# Fitting an antibody to an arginine-rich patch on an A/B barrel

Arginine is an awkward thing to bind. Its charged tip wants a carboxylate, its long stem prefers a nonpolar neighbor, and covering it strips away water that the binder must somehow replace. This site, on a stress-response A/B barrel domain-containing protein from Gammaproteobacteria, presented several arginines on helices beside a strand.

Target sequence: MFKRIVLLKSPDAAAVSTLLQELHAFPGQVPGLVAVEVIADSGERSLGFDQGFILTFTDESVLPGWREHPLHAGFRPRLRALCQMLIFDYPHPAPAHQKEDHYAYV

Starting antibody Fv: VH: EVKLVESGGGLVQPGGSLSLSCAASGFDFKDSEMTWVRQPPGKALEWLALIDDYGGKDTTEYSASVKGRFTISRDNSQSILYLQMNALRAEDSATYYCTRESPFMTGKKYWGQGTTLTVSS VL: DIQMTQSPASLSVSVGETVTITCRATKNIYEVLAWYQQKQGRSPQLLVYAAKRLADGVPSRFSGSGSGTQFSLRINSLQSEDFGNYYCQHELDYPWTFGGGTKLEIK

Modelled complex:
Amino acid sequence: MFKRIVLLKSPDAAAVSTLLQELHAFPGQVPGLVAVEVIADSGERSLGFDQGFILTFTDESVLPGWREHPLHAGFRPRLRALCQMLIFDYPHPAPAHQKEDHYAYV
Amino acid sequence: EVKLVESGGGLVQPGGSLSLSCAASGFDFKDSEMTWVRQPPGKALEWLALIDDYGGKDTTEYSASVKGRFTISRDNSQSILYLQMNALRAEDSATYYCTRESPFMTGKKYWGQGTTLTVSS
Amino acid sequence: DIQMTQSPASLSVSVGETVTITCRATKNIYEVLAWYQQKQGRSPQLLVYAAKRLADGVPSRFSGSGSGTQFSLRINSLQSEDFGNYYCQHELDYPWTFGGGTKLEIK
Repeated sequence: MFKRIVLLKSPDAAAVSTLLQELHAFPGQVPGLVAVEVIADSGERSLGFDQGFILTFTDESVLPGWREHPLHAGFRPRLRALCQMLIFDYPHPAPAHQKEDHYAYV
Repeated sequence: EVKLVESGGGLVQPGGSLSLSCAASGFDFKDSEMTWVRQPPGKALEWLALIDDYGGKDTTEYSASVKGRFTISRDNSQSILYLQMNALRAEDSATYYCTRESPFMTGKKYWGQGTTLTVSS
Repeated sequence: DIQMTQSPASLSVSVGETVTITCRATKNIYEVLAWYQQKQGRSPQLLVYAAKRLADGVPSRFSGSGSGTQFSLRINSLQSEDFGNYYCQHELDYPWTFGGGTKLEIK
């Protein structure tokens, strides 16, 4: 598995919440995207990054197809217009049994 | 302080070539999306090209008006954006701006002061 | 390509009046639209992003509205410094096309 965590900071938390709900329809329509988790900070140490989501992919090789997919292409510019983003990618589970190196591209 | 300074404009004959530069400072250059936009004298703004980083490799997009003739590129170590312009035409005469977009800063768009290209015989 | 039709092309009004500039997209661009002000001899400056959000330092007499294919920029109580050109631009799909512009002249 390969995971992407996206943390979001926005002056319009309500608009972001509405937009993030669209992600729930993406698994089953986007090849290799197996899960979406929409998250919200319950603490006080997020530096204003109070919302986000976690994407779970079958493996890192699906990322080019995700980038080009119409659902992502329609979603990303709308999110970008509303938010500052932090993006953190990692292989999951830990790569102890994997034959190839997994690391985030920047 | 974000700074963008375009240079390299001038007078060129039709069919000629010219390279524009945009010197950048005050932000993480390699993580920014950057564009070129032009404006012919007294006319509307025209988006020309974009460069963005994906997985440590630059990706590019072009308007149909310049695709195949213009090439956007950058040197991340020097924080310089380039626009190579070939097969220049009279309609390419304009002020050229570099711009900076950032997925990490919403509501911020930065423009250089522009550099002027004149294509005439 | 997504085309942006901006109107009016020019407008001549007095200080203190209210004006509205419109922009129409050929496809649904949601709220992925920006408005720029450009004074003569200067670079464009961002006024509005995400269709309705004011950029930092922009006076509250400016407001943006709309979604989908129809958008407006409203300027209440025009000031003499509001003279110049106004452009909309979408950033949904490439190319990121601009509207044709609106020249705002103050009497």

All structures and binding changes here were computed, and none was confirmed by measurement. Numbering is sequential along each chain. Antibody residues carry VH or VL, and the rest belong to the target.

At the start, VH E33, VH E101 and VL E91 formed salt bridges with R80, while CDR-H3 hydrogen-bonded to Q84 and M85 on the strand. VH Y54 lay against R67, and CDR-L1 covered P77 and R78. Each trial was compared with the baseline, the best design up to that point.

## Trial 1: VH D53R/VL Y30N

With VH D53R/VL Y30N in place, the antibody was predicted to bind far more loosely. VH D53, in CDR-H2, had made no steady contact, while VL Y30, in CDR-L1, had rested on R78. The variant could not be placed reliably on the target. Adding positive charge near arginines and removing an aromatic ring were both plausible causes.

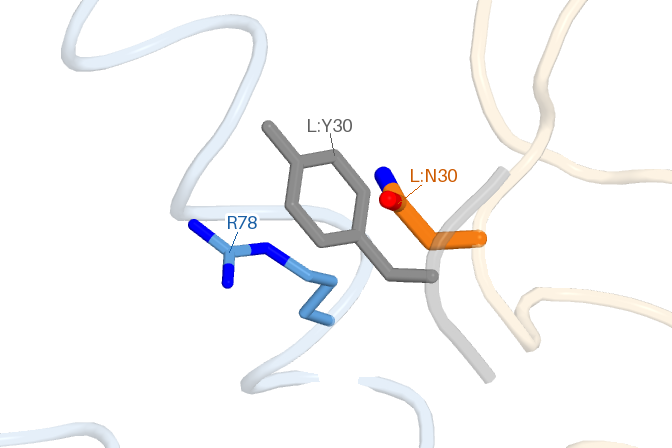
VL Y30N near target R78, with the old side chain gray, the new one orange and target residues blue. Throughout, dashed lines are the polar contacts of just the one model drawn; the text counts only contacts that most of the models share.

## Trial 2: VH Y54I/P103V

The computed verdict on VH Y54I/P103V was a far worse binder. VH Y54 had covered R67 and hydrogen-bonded to the L63 backbone, and VH P103, in CDR-H3, had paired its backbone with M85. No trustworthy arrangement emerged, so the contacts could not show which mutation mattered.

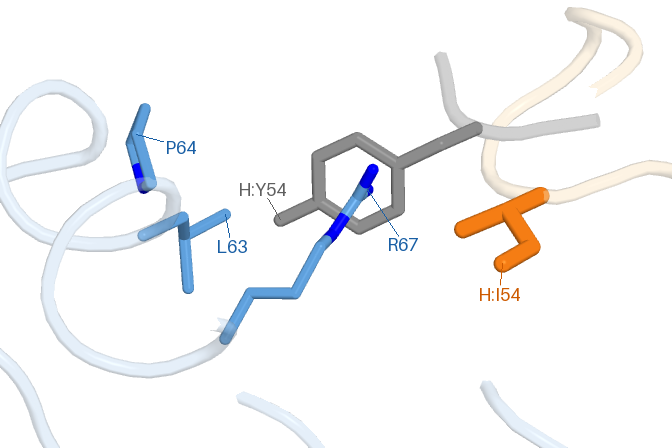
VH Y54I beside target L63, P64 and R67.

## Trial 3: VH F104L/VL V32T

What VH F104L/VL V32T did, basically, was reduce predicted binding. VH F104 had lain on M85 and hydrogen-bonded through its backbone to Q84, whereas leucine only leaned on Q84. VL T32 kept valine's contacts with P77 and R78. The loosened hold on the strand was the likelier cause, and a new VH D52 salt bridge to R76 did not offset it.

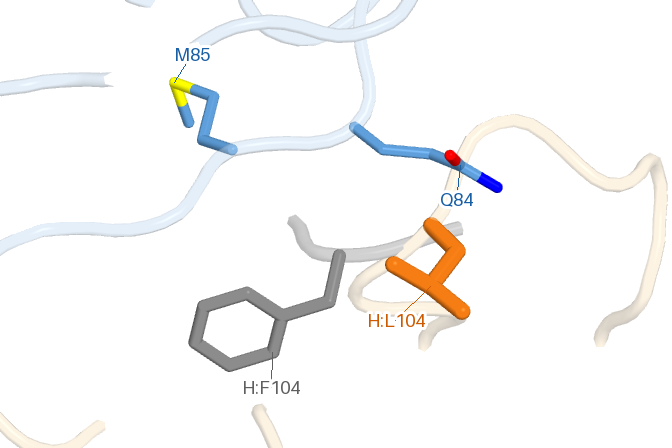
VH F104L with target Q84 and M85.

## Trial 4: VH Y54A

The computed effect of VH Y54A was about nil, so the baseline stayed. Alanine still touched R67 but lost the hydrogen bond to L63. Elsewhere, VH D52 gained salt bridges with R67 and R76, and VL R53 stopped packing on D12. Either the tyrosine contributed little or the new charge pairs made up for it.

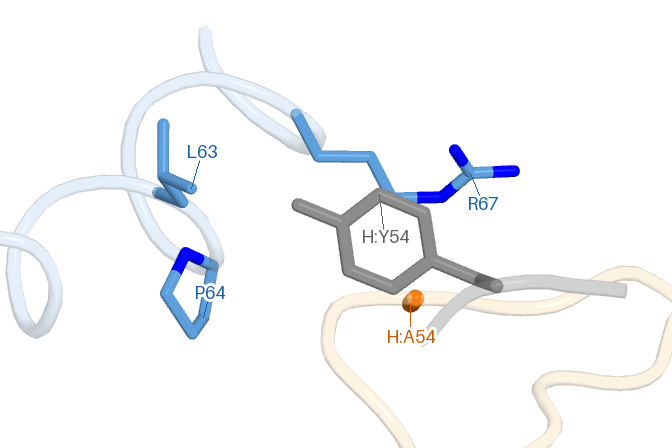
VH Y54A near target L63, P64 and R67.

## Trial 5: VH G55D/VL R53N

Carrying VH G55D/VL R53N, the antibody was predicted to bind more strongly, and it became the baseline. Where glycine had made no steady contact, VH D55 formed salt bridges with R4 and R67, despite the like charge of nearby D89. VL N53, in CDR-L2, only grazed P11, but VL K52 took over the old arginine's salt bridge to D12.

VH D52 also paired with R76, and VH T106 hydrogen-bonded to the R80 backbone. Both mutations made the antibody more negative, which plausibly suited this site, though neither was tested alone.

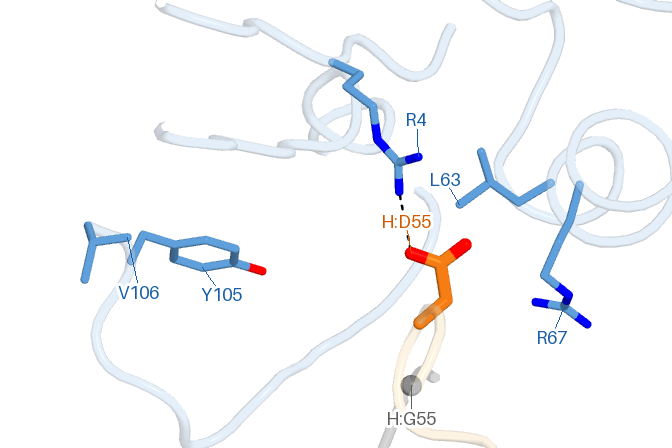
VH G55D among target R4, L63, R67, Y105 and V106.

## Trial 6: VH E101G/VL Y49F

VH E101G/VL Y49F seemed to diminish modelled affinity sharply. In this baseline, VH E101 only brushed R80, and the framework residue VL Y49 brushed P11 and A81. Neither replacement held a contact.

VH S102 picked up a hydrogen bond to R80 and VH F104 met A81, but the VH D52 salt bridge vanished, as did the hydrogen bonds from VH F104 to Q84 and VH T106 to R80. Glycine may have loosened CDR-H3 while removing useful charge.

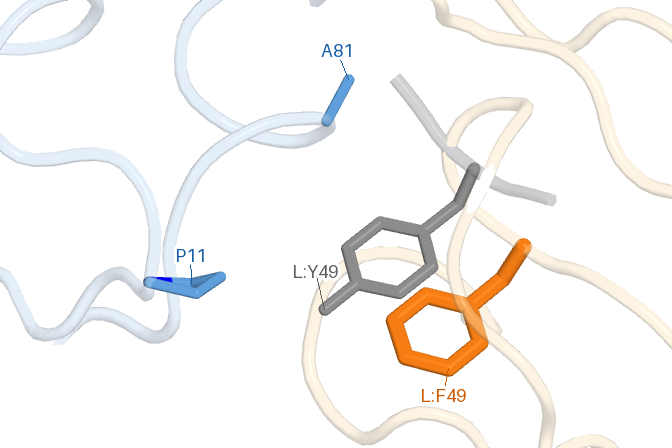
VL Y49F near target P11 and A81.

## Trial 7: VH E33K/P103L

Once VH E33K/P103L was introduced, predicted binding became far weaker. VH E33, in CDR-H1, had formed salt bridges with R76 and R80, and VH P103 had sat against R80. The variant found no dependable binding position. Lysine facing arginines was the obvious suspect, although leucine might also have distorted the loop.

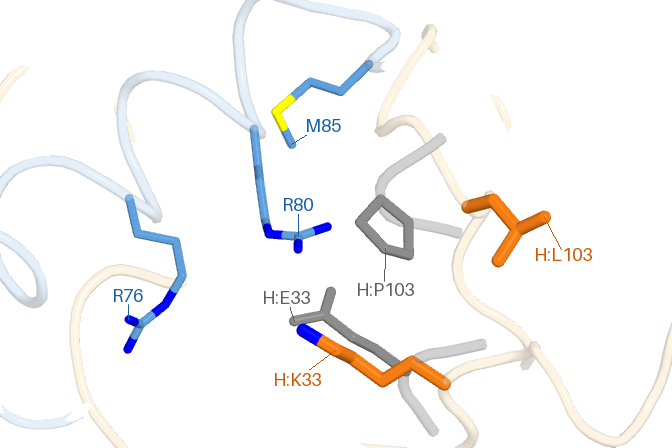
VH E33K and VH P103L with target R76, R80 and M85.

## Trial 8: VH T106P

VH T106P came out as a better binder in the prediction and was carried forward. Threonine had hydrogen-bonded to the backbone of R80 and A81. Proline gave that up but stayed against C83 and Q84, while VH F104 traded its hydrogen bond to Q84 for a backbone pairing with M85. Proline restricts backbone rotation, so it may have held CDR-H3 in a shape that fitted the strand.

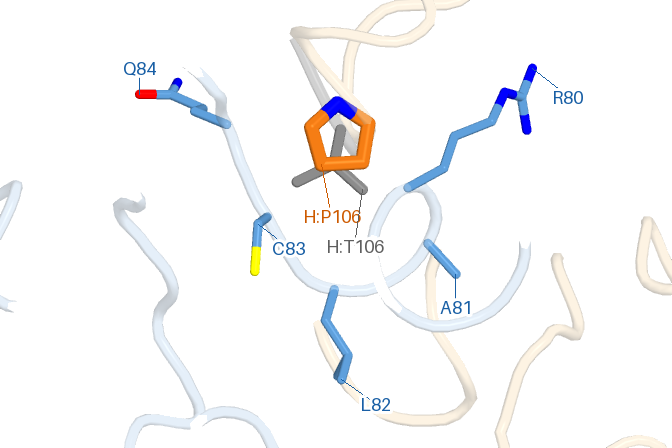
VH T106P beside target R80, A81, L82, C83 and Q84.

## Trial 9: VH P103N/M105N

In essence, VH P103N/M105N boosted predicted binding, and the pair joined the baseline. VH P103 had only skimmed R76, R80 and M85, and its replacement made no steady contact. VH N105 lay on Q84, as methionine had.

VH E33 lost its salt bridge to R76 and its packing on R80, and VL E91 lost its salt bridge to R80. The contacts therefore did not explain the gain, which might have come from loop shape.

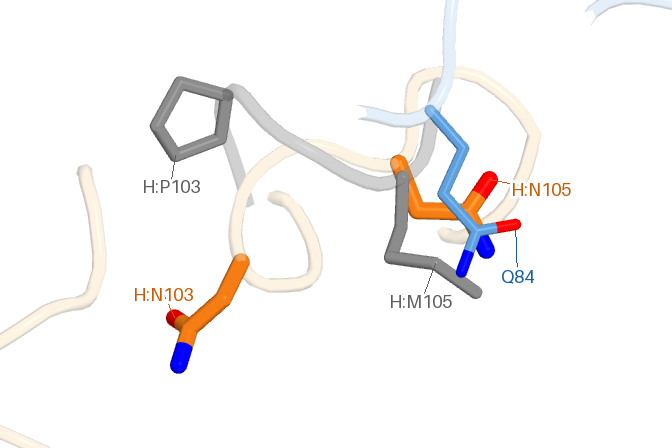
VH P103N and VH M105N near target Q84, with the old binder laid onto the new pose.

## Trial 10: VH F104Y/VL E31L

For VH F104Y/VL E31L, the predicted effect was neutral, and the baseline stood. Tyrosine kept phenylalanine's backbone bond with M85 and its packing on M85 and I87, suggesting that either ring served. VL E31 had held no contact, and leucine only grazed D12, A15 and L82.

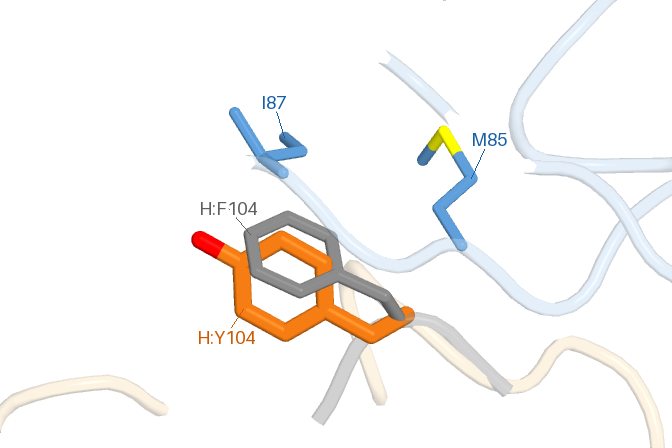
VH F104Y against target M85 and I87.

## Trial 11: VH N105P/VL N53L

With VH N105P/VL N53L, the antibody was expected to bind about as well as the baseline, which was kept. Proline stayed on Q84, and leucine added D12 to the existing P11 contact. VL E91 regained its salt bridge to R80, but VH F104 lost its M85 backbone bond and I87 contact, and VL A50 left L82. Gains and losses may have cancelled.

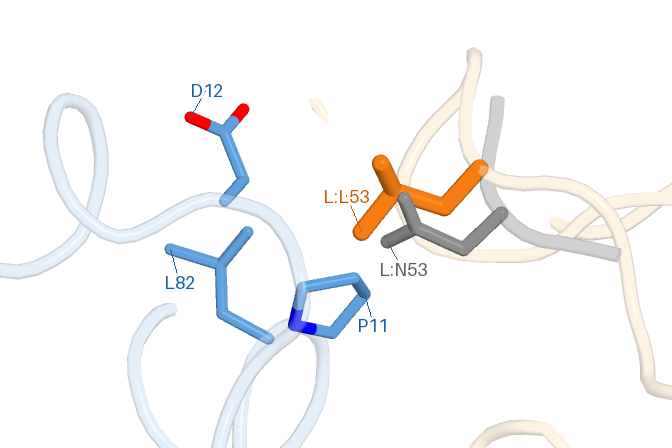
VL N53L near target P11, D12 and L82.

## Trial 12: VH Y54H/VL L92I

VH Y54H/VL L92I seemed to leave computed affinity intact and was not adopted. Histidine lay on R67 as tyrosine had. In CDR-L3, isoleucine settled against R78, where leucine had only skimmed P77 and R78. Together with the alanine result, this suggested that VH 54 did not require tyrosine.

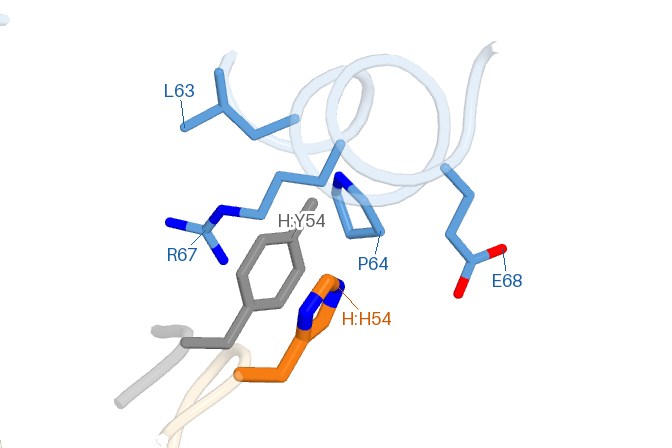
VH Y54H with target L63, P64, R67 and E68.

## Trial 13: VH D55N/VL Y30L

After VH D55N/VL Y30L, the antibody was predicted to hold the target far more loosely, although the contacts hardly changed. In this baseline VH D55 only brushed L63, as did asparagine, and VL L30 stayed on R78. The loss might have reflected weaker long-range attraction to the arginines, or the removal of an aromatic face suited to R78's flat, charged tip.

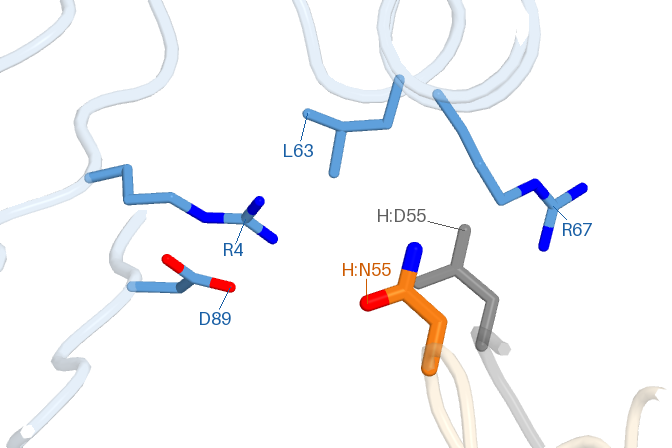
VH D55N near target R4, L63, R67 and D89.

## Trial 14: VH N105Y/VL Y49L

The prediction marked VH N105Y/VL Y49L as a worse binder. VH Y105 still rested on Q84, while VL L49 lost tyrosine's light touch on P11 and only grazed A81. VH P106 came away from A81, and VL A50 from L82. Either mutation could have disturbed the fit over this end of the helix.

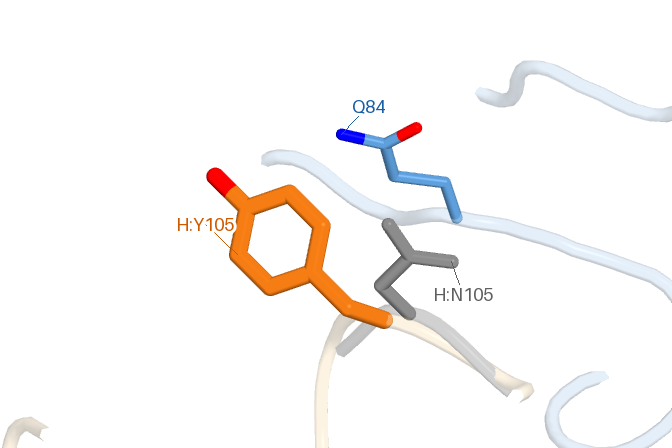
VH N105Y beside target Q84.

## Trial 15: VH K108E

What VH K108E did was leave predicted binding about where it was, so it was not kept. Neither lysine nor glutamate at this CDR-H3 position made steady target contact. Extra negative charge apparently offered little without a partner nearby.

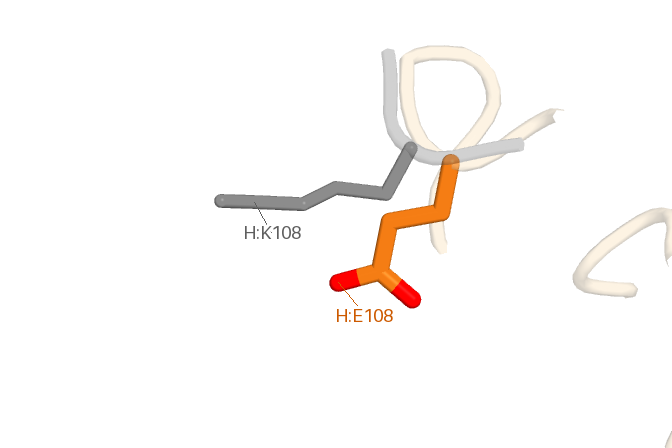
VH K108E, with no target residue close enough to be drawn.

## The final design

The best design came from trial 9 and carried VH G55D/P103N/M105N/T106P with VL R53N. It was predicted to bind far better than the start, with a confidently modelled interface.

Final sequence: VH: EVKLVESGGGLVQPGGSLSLSCAASGFDFKDSEMTWVRQPPGKALEWLALIDDYDGKDTTEYSASVKGRFTISRDNSQSILYLQMNALRAEDSATYYCTRESNFNPGKKYWGQGTTLTVSS VL: DIQMTQSPASLSVSVGETVTITCRATKNIYEVLAWYQQKQGRSPQLLVYAAKNLADGVPSRFSGSGSGTQFSLRINSLQSEDFGNYYCQHELDYPWTFGGGTKLEIK

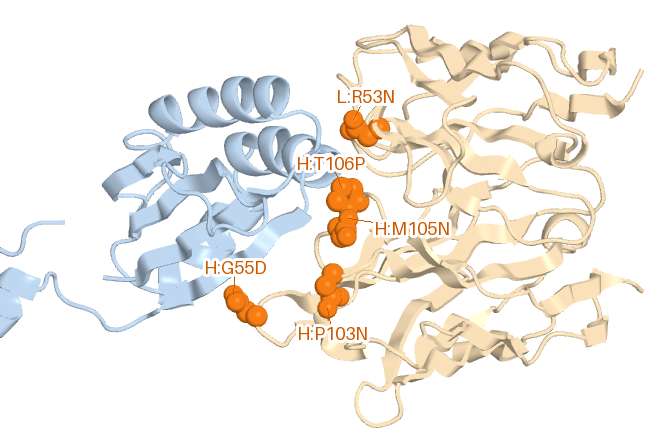
The whole final complex, with the target pale blue, the binder pale orange and side chains that differ from the start as orange spheres.

## What this target wants

The predictions favored carboxylates facing the arginines: VH E33 and VH E101 at R80, VH D52 at R76, and aspartate at VH 55, although its salt bridges did not persist. Across the site, VL K52 supplied a positive partner for D12.

Along the strand, they favored an aromatic residue at VH 104, covering M85 and I87 with its backbone paired to M85. Proline at VH 106 was the only mutation shown to help on its own, and asparagines at VH 103 and 105 helped as a pair. The helix was covered by VL Y30 and VL V32 at R78, VL W96 at R80 and VL A50 at L82. VH 54 tolerated alanine or histidine, and VH 108 either charge.

The predictions argued against positive residues at VH 33 or 53, removing the acid at VH 55 or 101, valine or leucine at VH 103, leucine at VH 104, and replacing VL Y30 or VL Y49. Each of those warnings came from paired mutations, so the individual blame remained uncertain.